# Nanobody mutations against a VOC family protein from Actinomycetota

Target, the VOC family protein: MTTGFDHLYVETHDWVAALAFWARLGFQLEYDTGHQSGALRHPQGGPTVFLAQQSLEDPLATEVYLGALPDYEIPAGVHVVSPFVESHWGTKVAIIQDPDGHRYRIQAPTE

Starting nanobody, numbered sequentially along the chain: QVQLQESGGGLVQAGGSLRLSCAASGNTDDLTLMGWYRQAPGKEREFVAAIWDNGNATYADSVKGRFTISRDNAKNTVYLQMNSLKPEDTAVYYCASLVSGYWGQGTQVTVSS

Predicted complex (target, then binder):
């Protein structure tokens, strides 16, 4: 099974304006990648928000990430948009779709 | 209402250093995220650096490695240490409370070649 919610991935066109928005909601910067992206966490708990700036030409996404163990396999009957492929940050990620067309990402360690 | 007062600006030779301060007074309940912006003549105001009350910080690419933002929560004061200054750093520097939307009056920094 999945391990539940891992994080939210949120894109912005304005890194600092987005940081101020999340700070007003009580989130704090956990780390900054140095490339106008980073993780925000609320002191009361819950999953992190990974905030990333995109160019003005690109549409913005909000993605829900579920977690999984390295040996997880997507159950039969789940609509798979993309099987597990290695991410550039060292995990593997799959994309699934619910019956209404909402997409969710599943992230697992490679090992 | 919070009032923000910058200080420490001035004229400095290229390669030199300055330290800016921003003292907050009045209603200081909302200083969770503090920052510095700058505006050169004829240009838009641009982001420089920001710091959370827990000390974590983020920087614009143009100042990363040269500028350091810090804060003293007991004094409600935010600092910007500016090293290896370049003529391109010439601007009015503004302190801001990014959560509450308040700005200081600005302090002039002029870097001569």
């Amino acid at each position: 099974m999945t391990t539940g919610f891992d994080h939210l991935y949120v894109e912005t066109h304005d890194w600092v304006a987005a940081l101020a928005f999340w700070a007003r909601l009580g989130f704090q910067l956990e780390y900054d990648t140095g490339h106008q992206s980073g993780a925000l966490r609320h002191p009361q708990g819950g999953p992190t928000v990974f905030l990333a700036q995109q160019s003005l030409e690109d549409p913005l996404a909000t993605e829900v990430y579920l977690g999984a163990l390295p040996d997880y396999e997507i159950p039969a009957g789940v609509h798979v948009v993309s099987p597990f492929v290695e991410s550039h940050w060292g995990t593997k990620v799959a994309i699934i779709q619910d019956p209404d067309g909402h997409r969710y990402r599943i992230q697992a360690p490679t090992e | 209402q919070v009032q923000l007062q910058e200080s420490g600006g001035g004229l400095v030779q290229a390669g030199g250093s300055l330290r800016l301060s921003c003292a907050a007074s009045g209603n200081t309940d909302d200083l969770t995220l503090m920052g510095w912006y700058r505006q050169a003549p004829g240009k838009e105001r641009e982001f420089v650096a920001a710091i959370w009350d827990n000390g974590n910080a983020t920087y614009a690419d143009s100042v990363k490695g040269r500028f350091t933002i810090s804060r003293d929560n007991a004094k409600n004061t935010v600092y910007l240490q500016m090293n290896s200054l370049k003529p391109e750093d010439t601007a009015v520097y503004y302190c801001a409370s990014l959560v509450s939307g308040y700005w200081g009056q600005g302090t002039q920094v002029t870097v001569s070649s």

None of these binders was made or tested, and all structures and binding effects are predictions.

## Around the target's helix

The model suggested that T to K at position 58, in CDR2, left affinity lower than in the starting nanobody, which remained the baseline. Threonine had hydrogen-bonded to target W15 and D32 and packed against target L19. The lysine candidate could not be placed reliably, but a long, charged chain probably fitted poorly where a short hydroxyl group had served.

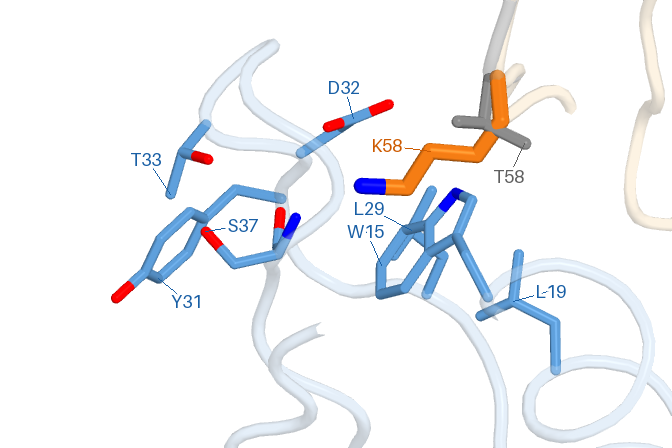
T to K at position 58, overlaid on the earlier pose near W15, L19 and D32, with the old side chain gray, the new one orange and target residues blue. Dashes in these pictures mark polar contacts in a single prediction; the description keeps to bonds found in a majority of the models.

Mutating L to F at position 98, in CDR3, made the nanobody a worse predicted binder. Leucine had only grazed target V16 and A20, and the pose with phenylalanine was uncertain. Such light contact did not necessarily mean there was room for a ring.

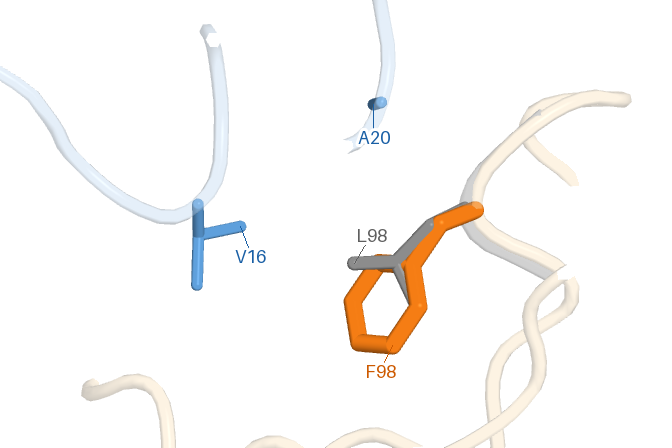
L to F at position 98, near target V16 and A20.

The predicted consequence of T to A at position 32, in CDR1, was strengthened binding, and this candidate became the baseline. Threonine had brushed target A23, whereas alanine made no lasting contact. Binder W52 also lost its hydrogen bond to the backbone of target F27, and binder T58 its packing on target L19. These losses did not explain the gain.

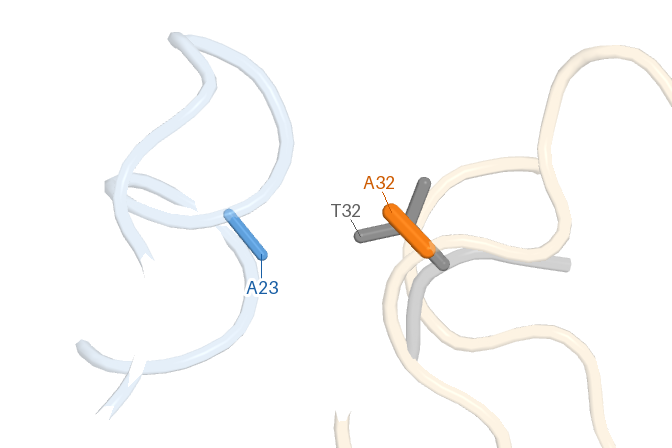
T to A at position 32, beside target A23.

With V to Q at position 99, in CDR3, the modelled complex seemed more loosely bound. Valine had packed against target A23 and R24 while its backbone hydrogen-bonded to R24. Glutamine gave no dependable pose, so a mismatch between its polar chain and this patch of helix was only a tentative explanation.

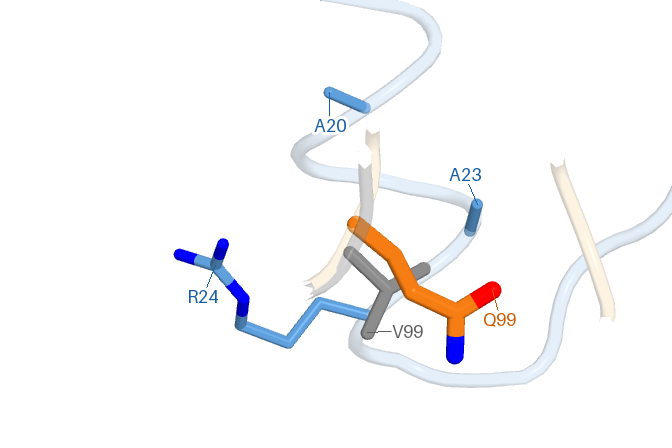
V to Q at position 99, near target A20, A23 and R24.

## CDR2 along the target's strand

The candidate with D to Q at position 53 behaved as an improved binder in the model and became the baseline, keeping A32. Aspartate had hydrogen-bonded to target Q28, while glutamine held no steady contact. Removing a negative charge near an acidic stretch of the target may have helped, although the contacts did not show why.

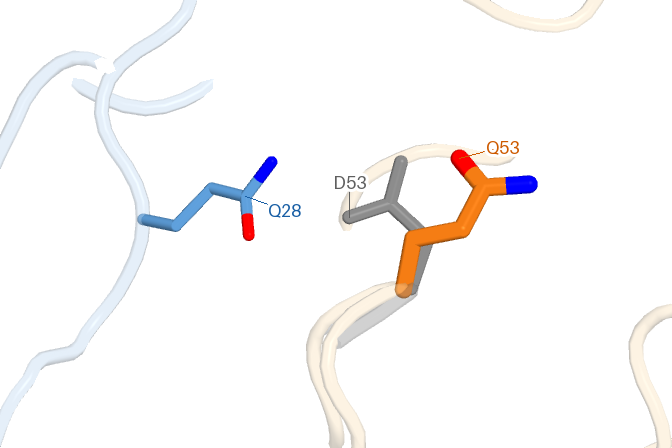
D to Q at position 53, beside target Q28.

Compared with that baseline, N to S at position 54 produced much looser predicted binding. Asparagine had packed on target Q28 and hydrogen-bonded to both Q28 and the backbone of target L29. The shorter serine scarcely reached either residue, and renewed packing of binder T58 on target L19 did not compensate.

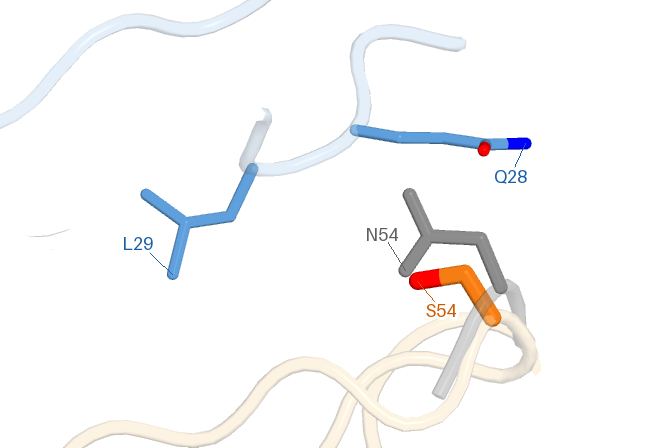
N to S at position 54, beside target Q28 and L29.

The model suggested that A to K at position 57 lowered affinity. Both side chains only skimmed target L29 and D32, so lysine gained no salt bridge with the nearby aspartate. The contacts left the decline unexplained.

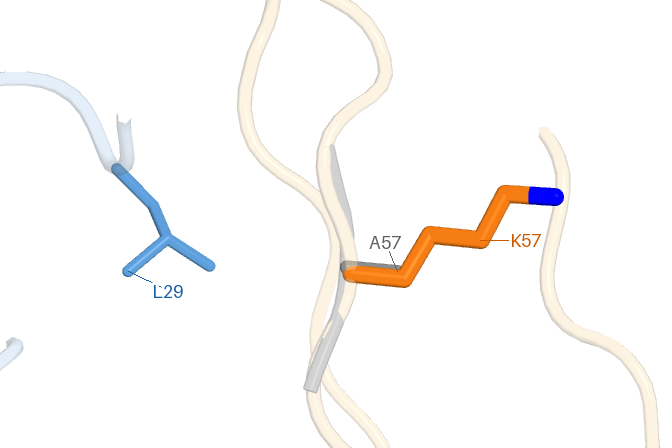
A to K at position 57, beside target L29.

Mutating N to Q at position 54 made predicted binding far worse. Glutamine still packed on target Q28 but lost the hydrogen bonds to Q28 and the L29 backbone, while binder T58 regained target L19. It offered the same amide as asparagine, so its extra carbon probably put that group out of register.

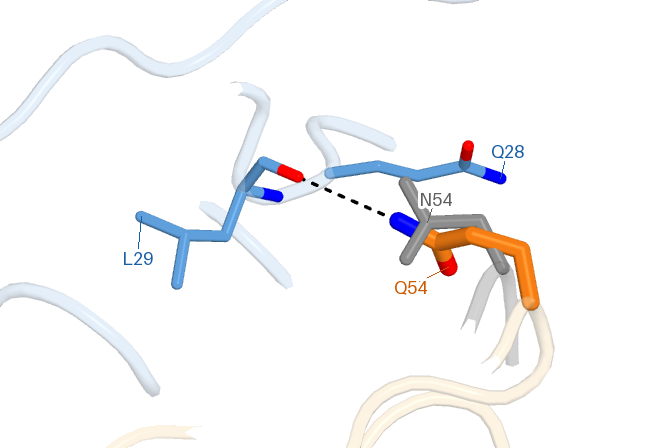
N to Q at position 54, beside target Q28 and L29.

## The helix face and its borders

The expected consequence of L to N at position 98 was greatly weakened binding. Leucine had lain lightly against target V16 and A20, and the asparagine candidate had no trustworthy pose. Since phenylalanine had also fared poorly, leucine's shape may have mattered along with its hydrophobicity.

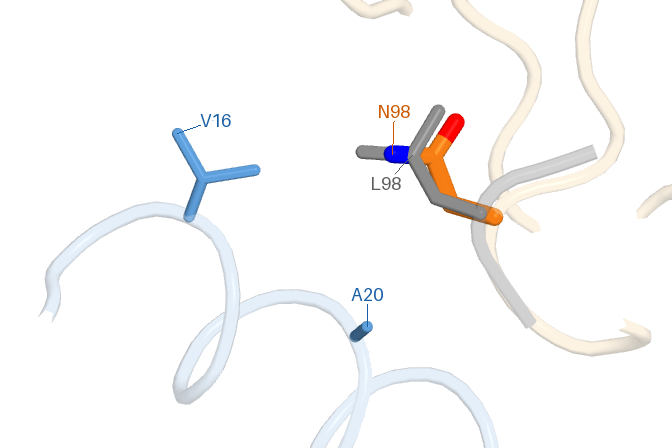
L to N at position 98, near target V16 and A20.

With T to S at position 58, the predicted complex seemed more loosely bound. Serine kept the hydrogen bond to target D32 but lost the one to target W15. Threonine's methyl group may have held the hydroxyl where it could reach both partners.

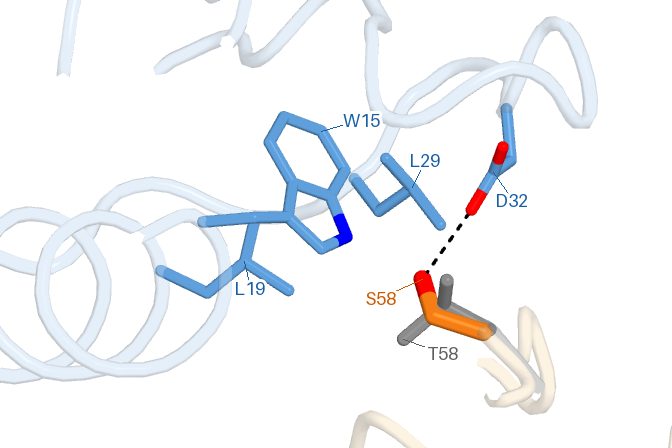
T to S at position 58, among target W15, L19, L29 and D32.

The candidate with V to E at position 99 was modelled as a compromised binder. Glutamate preserved the packing on target A23 and R24 and the hydrogen bond from the binder's backbone to R24, and binder T58 regained target L19. No salt bridge to R24 appeared. The contacts did not account for the loss, though this result and glutamine's both suggested a preference for a compact, nonpolar side chain.

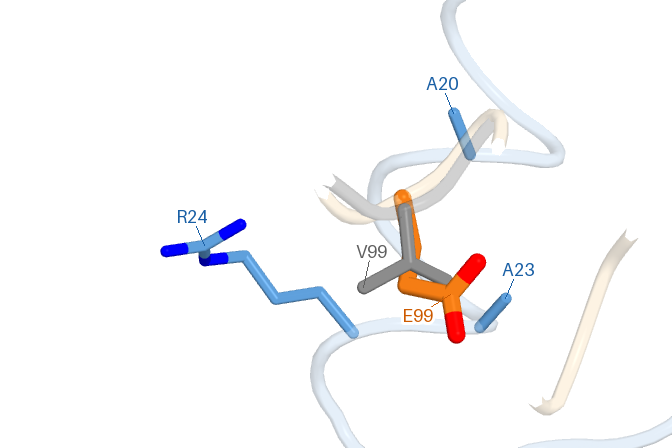
V to E at position 99, near target A20, A23 and R24.

Against the baseline, A to L at position 57 produced far looser predicted binding. Alanine had made only glancing contact with target L29 and D32, and the leucine candidate's placement was unresolved. Together with lysine, this suggested that the position tolerated bulk poorly, whether charged or nonpolar.

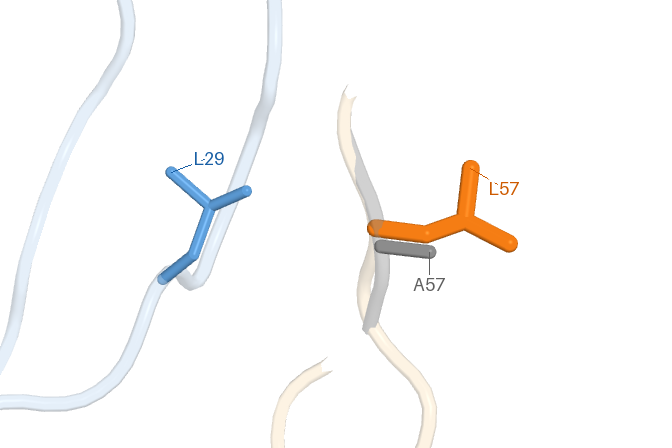
A to L at position 57, beside target L29.

The model suggested that L to F at position 33, in CDR1, left affinity lower than before. Leucine had packed on target L19 and A23. Phenylalanine added target A20, and the backbone of binder L98 gained a hydrogen bond to target R24. The extra contacts gave no reason for the decline, but a rigid ring may have suited the helix less well than leucine.

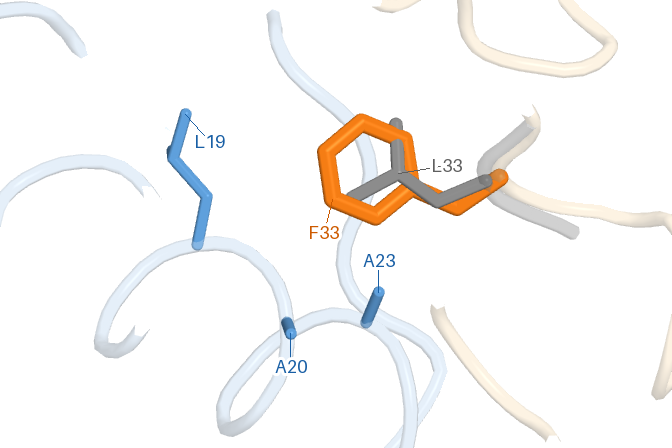
L to F at position 33, against target L19, A20 and A23.

## Between helix and strand

Mutating W to F at position 52, in CDR2, made the nanobody a far better predicted binder. This candidate became the baseline, carrying A32 and Q53 forward. Tryptophan had packed on target L19, Q28 and L29, and phenylalanine kept all three while adding target A23 and L40.

Elsewhere, binder L33 gained packing on target A20, the backbone of binder N54 hydrogen-bonded to target Q28, and binder T58 again packed on target L19. The smaller ring probably settled more fully into the hydrophobic surface between helix and strand, letting its neighbors close in.

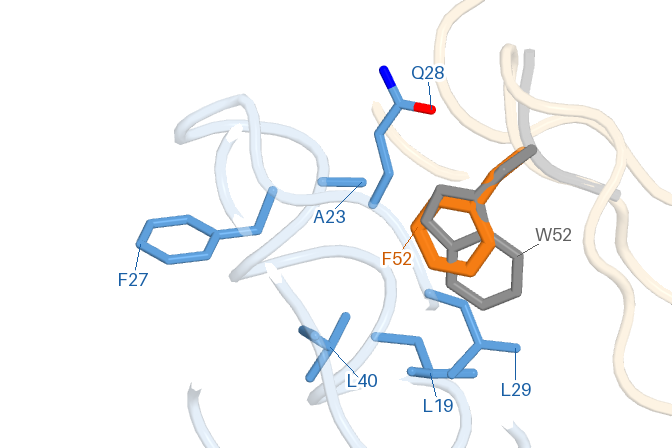
W to F at position 52, among target L19, A23, Q28, L29 and L40.

The computed consequence of L to Y at position 33 was weakened binding. Tyrosine packed on target L19, A20 and A23 just as leucine had, but binder F52 lost contact with target L40. As with phenylalanine at position 33, the ring may have been too bulky for the best fit.

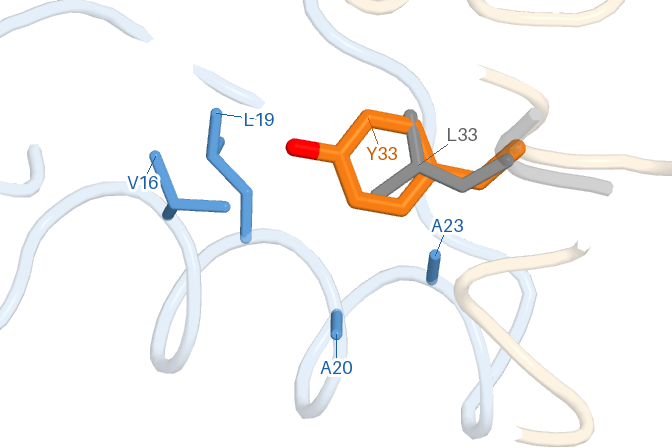
L to Y at position 33, near target V16, L19, A20 and A23.

With N to I at position 54, the modelled complex seemed much more loosely bound. Isoleucine retained packing on target Q28, but every hydrogen bond from this position to Q28 and the L29 backbone disappeared, including the one made by the binder's backbone. Hydrophobic contact alone apparently could not replace them.

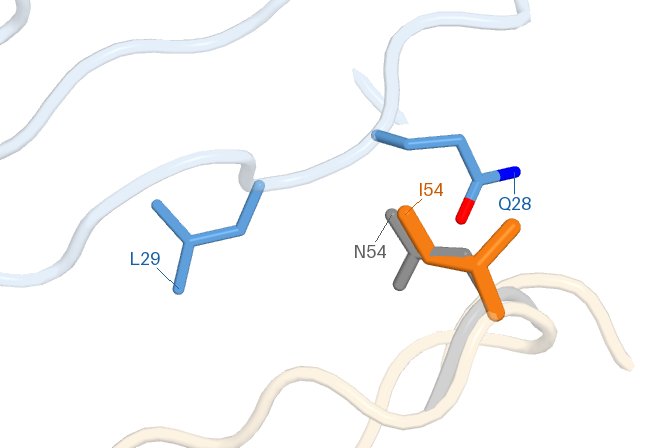
N to I at position 54, beside target Q28 and L29.

The candidate with T to W at position 58 was predicted to be a severely compromised binder. Threonine had linked target W15 and D32 by hydrogen bonds while resting on target L19. No convincing pose emerged for tryptophan, which lacked the hydroxyl and was probably too large for the site.

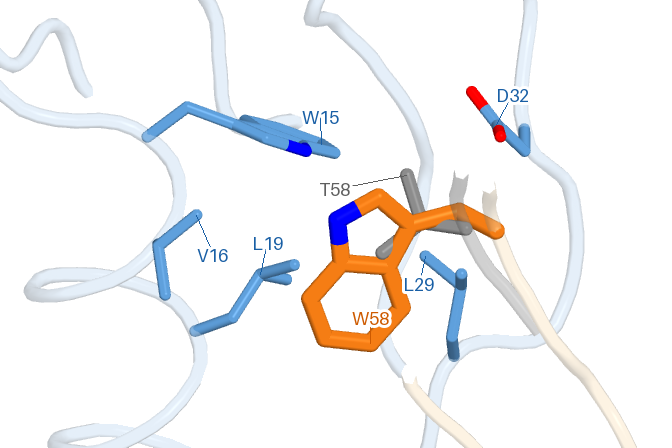
T to W at position 58, among target W15, V16, L19, L29 and D32.

Retried on the baseline containing F52, N to S at position 54 produced looser predicted binding, though the drop was milder than before. Serine now kept the packing and both hydrogen bonds with target Q28 but missed the backbone of target L29. Binder N56 also lost its hydrogen bond to the backbone of target E30. Every replacement at position 54 had lost the L29 bond, which pointed to it as a key contribution of asparagine.

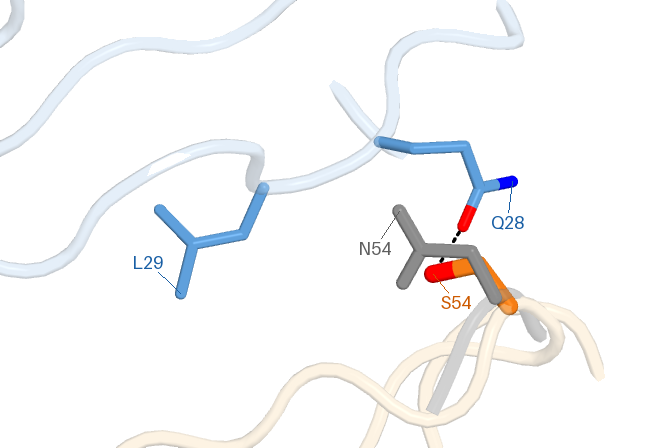
N to S at position 54 in the nanobody carrying F52, beside target Q28 and L29.

The model suggested that L to R at position 98 left affinity far lower. Leucine had just touched target V16, A20 and R24, whereas arginine packed on A20 alone. A positive charge near target R24 may have been unfavorable, but the uncharged replacements had also done worse. Leucine may therefore have supported the shape of CDR3 in a way its target contacts did not reveal.

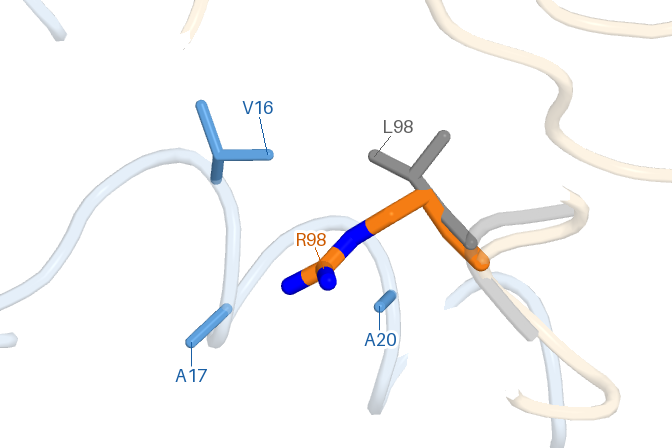
L to R at position 98, near target V16, A17 and A20.

## What the predictions favor for this target

The best design combined T to A at position 32, W to F at position 52 and D to Q at position 53. It had a confidently modelled interface and was predicted to bind far better than the starting nanobody.

Final nanobody: QVQLQESGGGLVQAGGSLRLSCAASGNTDDLALMGWYRQAPGKEREFVAAIFQNGNATYADSVKGRFTISRDNAKNTVYLQMNSLKPEDTAVYYCASLVSGYWGQGTQVTVSS

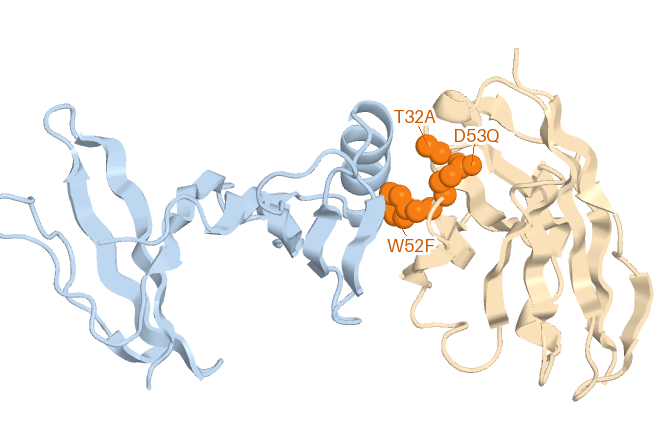
The final complex, with the target pale blue, the binder pale orange and the side chains that differ from the start as orange spheres.

The predictions favored well-fitted nonpolar side chains on the target's helix and the surface beside it. Binder F52 bridged target L19 and A23 to Q28, L29 and L40. Binder L33 covered target L19, A20 and A23, and binder V99 met target A23 and R24.

Along the strand, they favored short polar side chains with the right reach: binder N54 for target Q28 and the L29 backbone, and binder T58 for target D32 and the helix residue W15. Three binder residues that were never mutated completed the interface, with N56 bonding to the backbone of target L29 and E30, F47 packing on target V16, and K64 bonding to the backbone of target G34.

At the margins, the model preferred alanine at binder positions 32 and 57, glutamine at 53 and leucine at 98, despite little or no target contact. It disfavored aromatic rings at 33, bulk at 57, long polar chains at 99 and every replacement tried at 54, 58 and 98. The largest predicted gain came from a smaller ring that reached more of the target.